The surface that this binder covers on its target, a putative pterin-4-alpha-carbinolamine dehydratase, has two parts: a helical face studded with phenylalanines and, beside it, the exposed edge of a β-strand. The binder is a 63-residue minibinder built from five strands. Every structure and outcome here comes from computation, and none has been measured.

Target sequence: MTPLSQKEVESHLESLEGWSYNEDAIHTTLEFNDFKDAFSAMTRIAFEAEAQQHHPNWFNVYNTLEISLSTHDAGGVTEKDFKMAKTIESIVSEN

Starting binder sequence: GFDLSITYDPETNTYIIHATYEDDDGDVHEVVMILDYDEDTKVYVGPMRLDGNPVASARQRFR

Predicted starting complex, target first:
Amino acid sequence: MTPLSQKEVESHLESLEGWSYNEDAIHTTLEFNDFKDAFSAMTRIAFEAEAQQHHPNWFNVYNTLEISLSTHDAGGVTEKDFKMAKTIESIVSEN
Amino acid sequence: GFDLSITYDPETNTYIIHATYEDDDGDVHEVVMILDYDEDTKVYVGPMRLDGNPVASARQRFR
């Protein structure tokens, strides 16, 4: 599996809000009202991560969740990362 | 619903976060994070497990 080029990553990022590309990964930072809402979102994302067999890395501090996505086997960002990112946006925007 | 609990074990310096989640079909899922303190980064680290399966790599800081 071959990672997307920087140009391809930047093109995919145009269809997302609040995601950035660096260090061979795409990243977003989400804020929730409190820890319970953040953790609830994490569990919903985890359910989809199992379904897609593609697992995020994240850092949570109280109501803030930083998510990083990359494809280890490819050594960079792939279509799998963007599929997961779009799923995450859908989960968060449903409220 | 959604239930959440956090337990701290001072002997191992470990946080355990346990939650249950009911999906749209009425099935209950168990979410567990067992987080060990990483001295180098000063955060708690470990996998999130959904029904026993690792589904995310987590880093966590507590207030």

In the starting model, the binder's fifth strand pairs with the target's strand edge, with binder Ser57, Arg59 and Arg61 making backbone hydrogen bonds to target Pro56, Trp58 and Asn60. Mostly hydrophobic side chains from the other strands cover the target's Phe35, Phe39 and Phe47. Each step alters the incumbent, the best design so far, and is judged against it. A substitution is carried forward only if its variant becomes the new incumbent.

If we make p.Arg59Phe in the binder's fifth strand, do we lose predicted affinity? Yes, it falls sharply. Binder Arg59 pairs its backbone with target Trp58 and Asn60 and rests against target Phe59, whereas the variant cannot be placed reliably on the target. An aromatic neighbour evidently does not guarantee that another ring will fit, and arginine's flexibility or charge may matter.

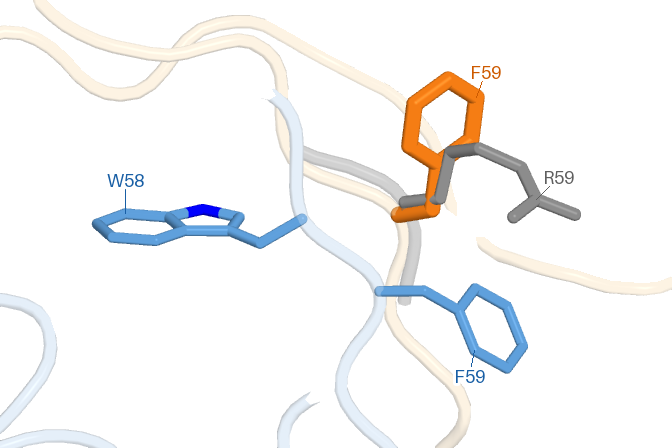
Binder p.Arg59Phe, with the old side chain in gray, the new one in orange, and target Trp58 and Phe59 in blue. Only one of the repeated predictions is pictured each time, with dashes for its possible hydrogen bonds; only those that persist from model to model count as bonds in the text.

If p.Ser57Thr were made in the same strand, would you expect a stronger or weaker binder? Weaker, by prediction. Binder Ser57 shares backbone hydrogen bonds with target Pro56 and Trp58 and lies against Asn57. With threonine, the binding arrangement becomes uncertain. Threonine usually suits strands and retains a hydroxyl, so its extra methyl group may be hard to accommodate here.

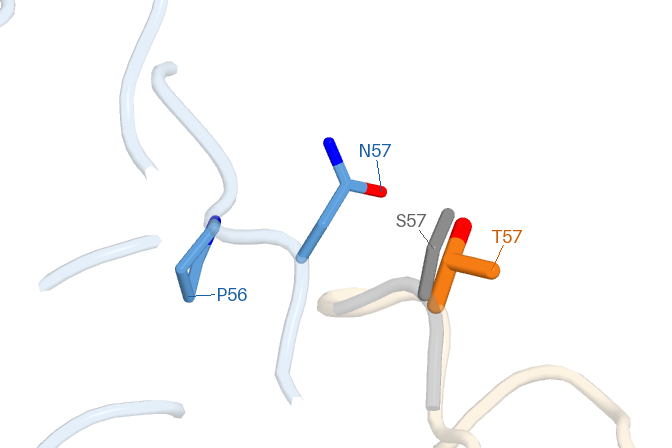
Binder p.Ser57Thr beside target Pro56 and Asn57.

Should p.Ala56Gly be considered a gain-of-binding variant? No, it is predicted to lose a great deal. Binder Ala56 nestles against target Pro56 and Trp58, just before the strand pairing begins, and the glycine variant has no dependable bound position. Removing the methyl group probably both empties a small hydrophobic space and loosens the backbone.

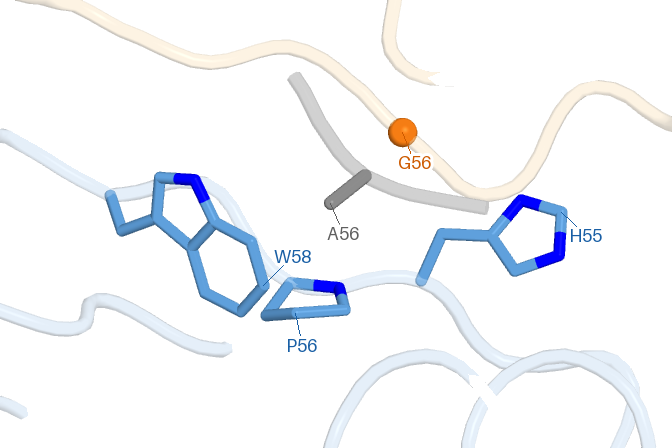
Binder p.Ala56Gly, laid onto the earlier design's pose, with target His55, Pro56 and Trp58.

If we make p.Met33Tyr in the third strand, does modelled affinity drop? Yes, steeply. Binder Met33 leans on target Phe39, at the heart of the helical face, but with tyrosine no convincing complex emerges. Methionine can bend to fit among crowded neighbours, which a rigid ring with a polar tip may be unable to do.

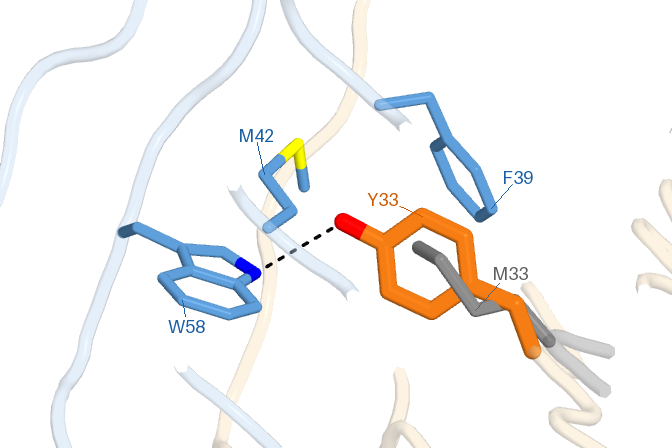
Binder p.Met33Tyr with target Phe39, Met42 and Trp58.

Would you call p.Val31Ser, also in the third strand, a stronger or weaker binder? Weaker, as computed. Binder Val31 sits against target Phe39 and Thr43, which serine only grazes. Elsewhere, binder Ile17 now reaches target Phe35 and binder Met33 reaches target Met42, but these contacts do not make up the loss. A small polar group seems a poor cover for this greasy patch.

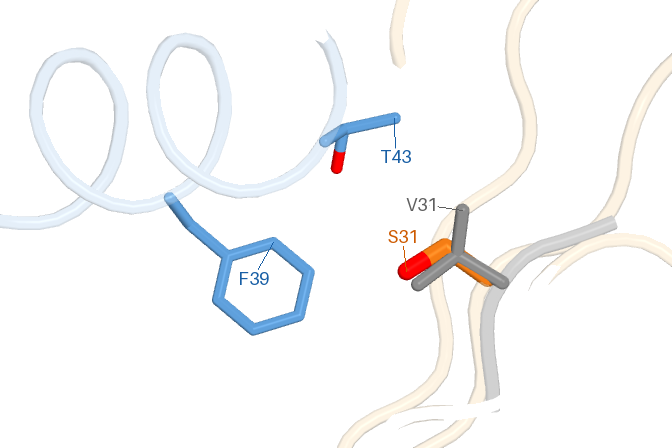
Binder p.Val31Ser facing target Phe39 and Thr43.

Should p.Arg59Thr count as a gain in binding? No, the predicted loss is large. Binder Arg59's backbone pairing and its contact with target Phe59 give way to an unresolved placement. Since both a bulky ring and a short, strand-friendly residue fare badly here, the position plausibly depends on arginine's long flexible chain, its positive charge, or both.

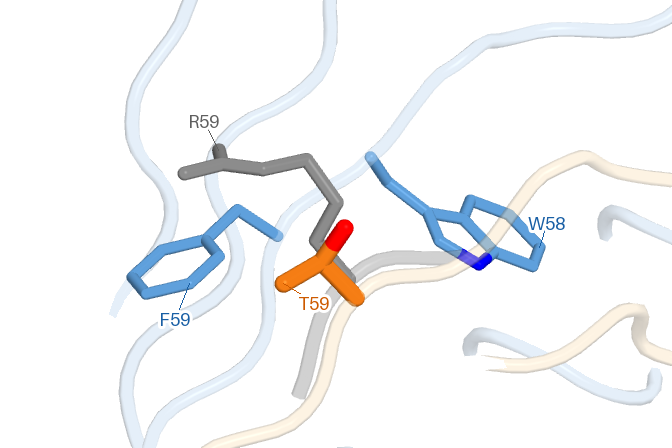
Binder p.Arg59Thr next to target Trp58 and Phe59.

If we make p.Val31Ile, do we lose predicted affinity? No, we gain it, and this variant replaces the starting design as the incumbent. Where valine meets target Phe39 and Thr43, isoleucine bears mainly on Thr43, and binder Tyr21 newly settles against target Phe47. One more carbon on a branched hydrophobic side chain may adjust how the sheet sits on the helix.

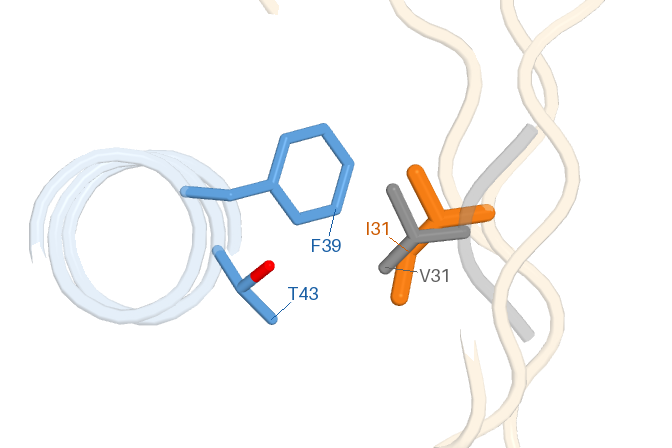
Binder p.Val31Ile facing target Phe39 and Thr43.

If p.Arg63Gly were made at the binder's C-terminus, would the result bind more strongly or more weakly? More weakly, the prediction says. In the incumbent, binder Arg63 makes a backbone hydrogen bond to target Tyr62. Glycine keeps no lasting contact, and binder Ala19 also loses touch with target Phe39. Although glycine has the same backbone groups, its flexibility may let the tail wander.

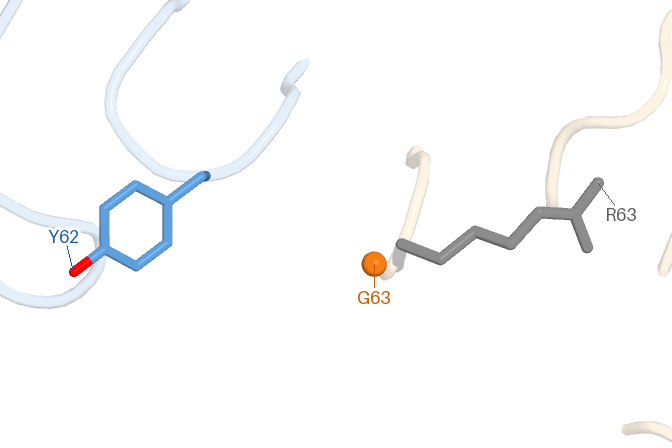
Binder p.Arg63Gly near target Tyr62.

Should the combination of p.Tyr21Val, p.Asp36Pro and p.Val43Glu be considered a gain-of-binding variant? Yes, it gains predicted binding, and all three substitutions join Ile31 in the incumbent. In the second strand, binder Val21 keeps tyrosine's contact with target Phe47 and adds Thr43. Binder position 36 has no persistent target contact before or after, and binder position 43 lies against target Phe59 either way. A compact valine may fit the helix better, but this step cannot assign credit to any one substitution.

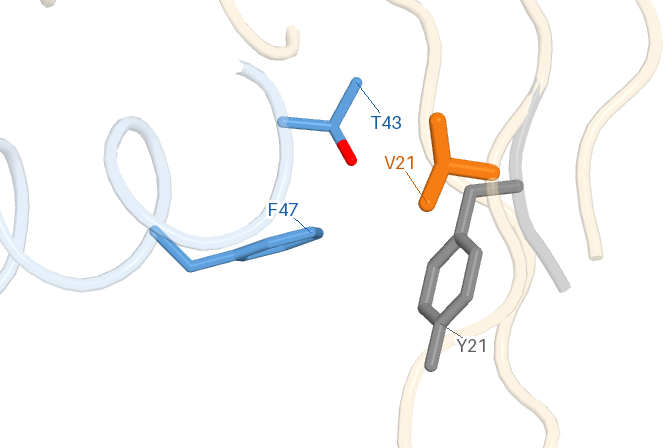
Binder p.Tyr21Val with target Thr43 and Phe47.

If we make p.Phe62Asp in the binder's tail, do we give up computed affinity? Yes, a great deal. Binder Phe62 only brushes target Tyr62, yet with aspartate the complex is no longer well defined. So faint a contact does not explain the result. The ring might support the binder's own structure, or a negative charge might be unwelcome here.

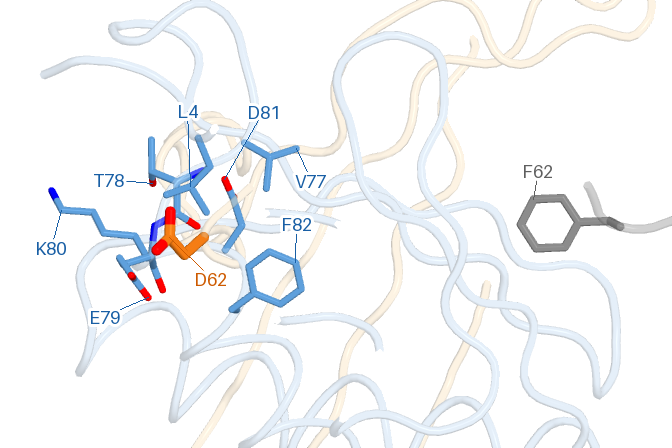
Binder p.Phe62Asp, laid onto the earlier design's pose, with target Leu4 and Val77 through Phe82.

If p.Glu43Val restored the original residue in the fourth strand, would you expect a stronger or weaker binder? Neither, as predicted binding is comparable, and the incumbent keeps Glu43. Both side chains rest on target Phe59. This reversal suggests that the earlier triple gain comes from p.Tyr21Val, p.Asp36Pro or the two together, with little owed to the glutamate.

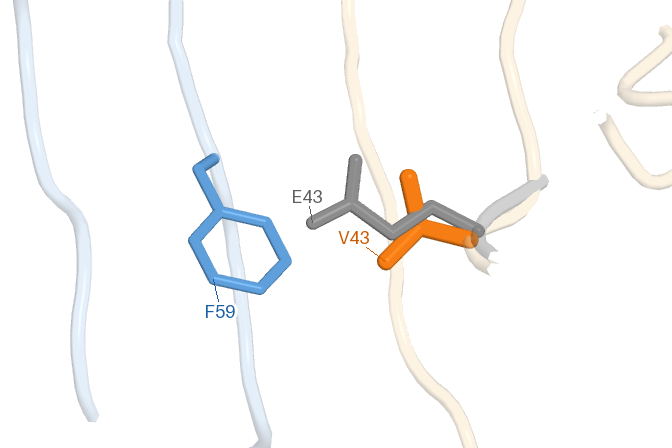
Binder p.Glu43Val beside target Phe59.

Is p.Arg63Leu a gain-of-binding variant? Yes, modelled binding improves, and Leu63 enters the incumbent. Before the substitution, binder Arg63 hydrogen-bonds to target Tyr62 and lies against it. Leucine gives up that bond but touches both Val61 and Tyr62 of the target. A broader hydrophobic contact probably holds down the end of the paired strand, something glycine has no side chain to do.

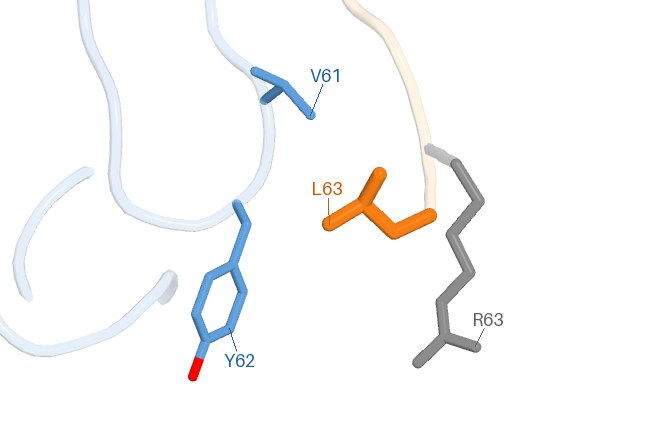
Binder p.Arg63Leu with target Val61 and Tyr62.

If we make p.Glu43Lys, do we lose predicted affinity? Yes, it plunges. Binder Glu43 contacts target Phe59, while the lysine variant finds no trustworthy position on the target. Because neutral valine serves about as well as glutamate, losing the negative charge is unlikely to be the cause. Lysine's positive charge or greater length is the likelier trouble, perhaps because binder Arg59 and Arg61 gather around the same target ring.

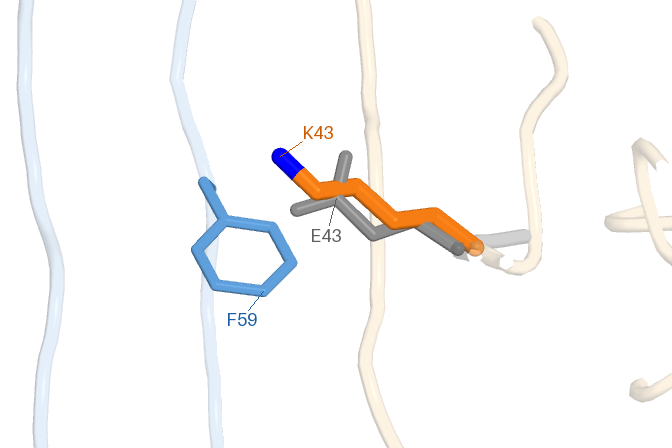
Binder p.Glu43Lys beside target Phe59.

Would p.Leu4Glu, in the first strand, give a stronger or weaker binder? A weaker one, in the model. Binder Leu4 covers target Phe35 and Phe39. Glutamate still touches both and even forms a salt bridge with target Lys36. The cost of drawing a charged group out of water next to aromatic rings probably exceeds what the ion pair returns.

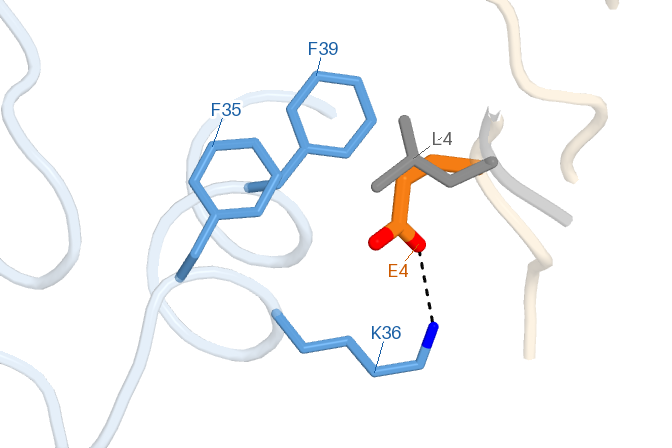
Binder p.Leu4Glu with target Phe35, Lys36 and Phe39.

Should p.Ile31Met be regarded as a gain in binding? No, it is predicted to lose binding. In this incumbent, binder Ile31 only skims target Phe39 and Thr43. Methionine reaches target Thr43, Ala46 and Phe47, but binder Met48 loses its contact with target Met42. Taken with valine and serine, this suggests that a branched hydrophobe of isoleucine's size helps by organizing nearby packing, which a longer chain may disturb.

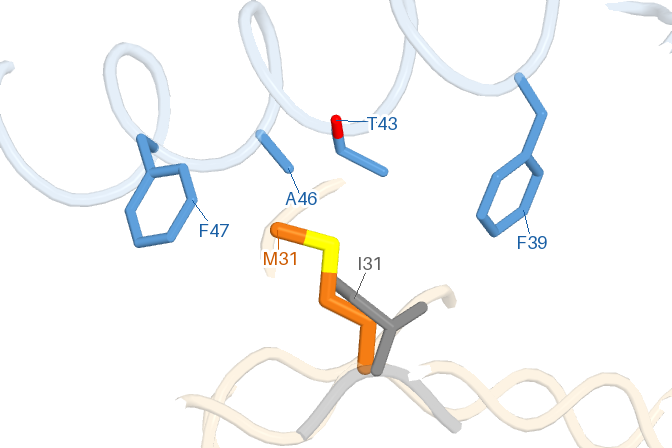
Binder p.Ile31Met with target Phe39, Thr43, Ala46 and Phe47.

If we make p.Leu4Pro, does expected affinity suffer? Yes, severely. Binder Leu4's hold on target Phe35 and Phe39 is replaced by a complex too uncertain to interpret. Proline lacks a backbone amide hydrogen and fits poorly within strands, so it may distort the binder's sheet as well as uncover the rings.

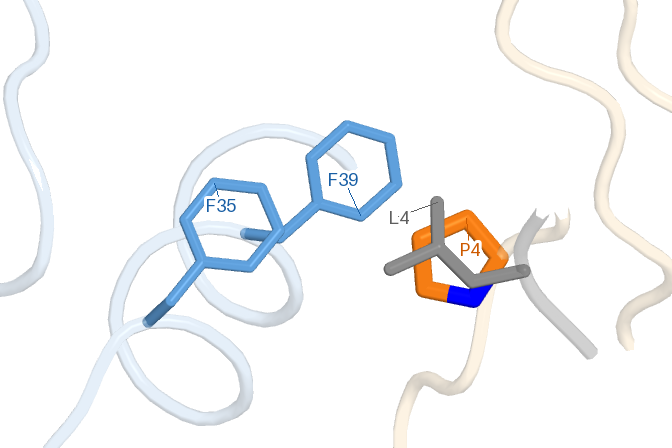
Binder p.Leu4Pro, laid onto the earlier design's pose, with target Phe35 and Phe39.

If p.Arg61Tyr were made in the fifth strand, would you call the result stronger or weaker? Much weaker, by prediction. Like arginine, tyrosine lies against target Phe59 and Val61 and pairs its backbone with Asn60, and binder Ser57 even adds a hydrogen bond to target Asn57. The contacts do not account for the loss, though arginine's charge or flexibility may contribute.

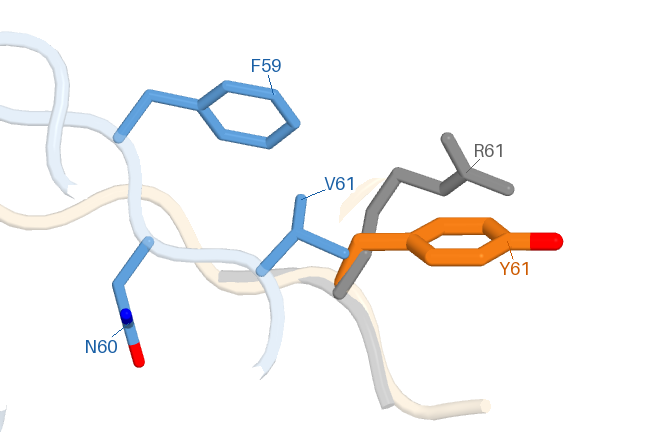
Binder p.Arg61Tyr along target Phe59, Asn60 and Val61.

Should p.Phe2Leu, p.Ala56Val and p.Arg61His together be considered a gain-of-binding variant? No, predicted binding declines, and the incumbent stands. Binder Leu2 keeps target Phe39 and Ser40 but lacks phenylalanine's contact with Lys36. Binder Val56 still meets target Pro56 and Trp58, and binder His61 retains arginine's contacts with target Phe59, Asn60 and Val61. Binder Ala58 also gains a contact with target Trp58. Shorter reach, crowding or lost charge could each play a part, and their effects cannot be separated here.

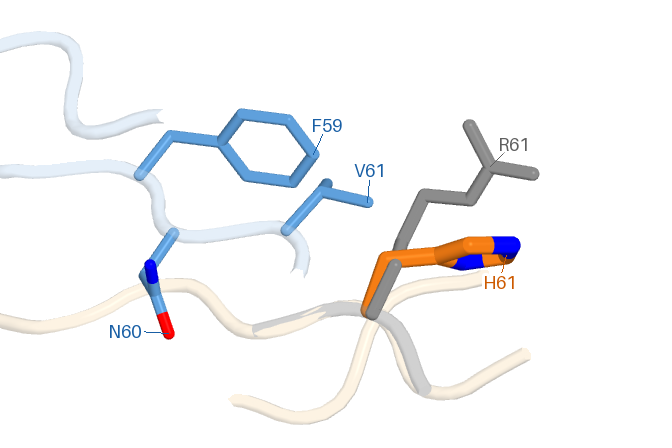
Binder p.Arg61His along target Phe59, Asn60 and Val61.

The best design overall is the incumbent established by p.Arg63Leu, which also carries p.Tyr21Val, p.Val31Ile, p.Asp36Pro and p.Val43Glu. It is predicted to bind far better than the starting design, and its interface is modelled with confidence.

Final binder sequence: GFDLSITYDPETNTYIIHATVEDDDGDVHEIVMILPYDEDTKEYVGPMRLDGNPVASARQRFL

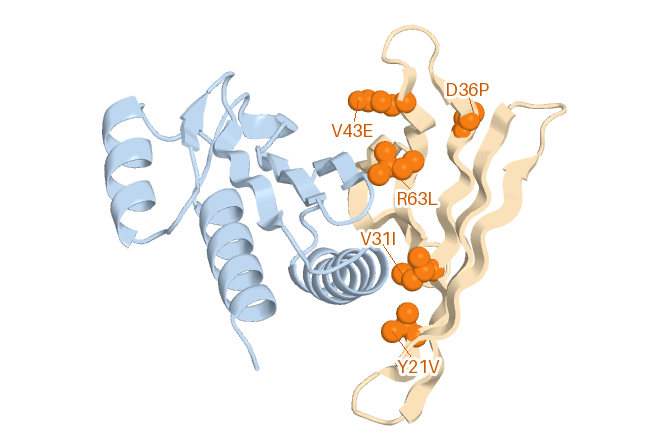
The whole final complex, with the target in pale blue, the binder in pale orange, and side chains that differ from the start as orange spheres.

Along the target's strand edge, the predictions favor backbone pairing through binder Ser57, Arg59 and Arg61, with binder Gln60 hydrogen-bonding to target Asn60. Side chains matter even where the backbone makes the bonds. The preferred pattern is small alanine and serine at binder positions 56 and 57, arginines at 59 and 61, and a hydrophobic tail in which Phe62 is retained and Leu63 covers target Val61 and Tyr62.

Over the helical face, the predictions favor a well-fitted hydrophobic layer. Binder Phe2, Leu4, Ile6, Ile17, Ala19 and Met48 cover the patch around target Phe35 and Phe39, while binder Val21 and Leu50, joined by His29, meet target Phe47. Isoleucine is the best residue tried at binder position 31, and methionine is worth keeping at 33, although neither is a prominent contact in the final complex. Binder position 43 accepts valine or glutamate.

In the binder, the predictions argue against polar residues at positions 4 and 31, proline at 4, glycine at 56 or 63, threonine at 57 or 59, lysine at 43, aspartate at 62, and the aromatic replacements tried at 33, 59 and 61. They also caution against trusting an added contact by itself, since a new salt bridge, hydrogen bond or wider reach can accompany weaker predicted binding.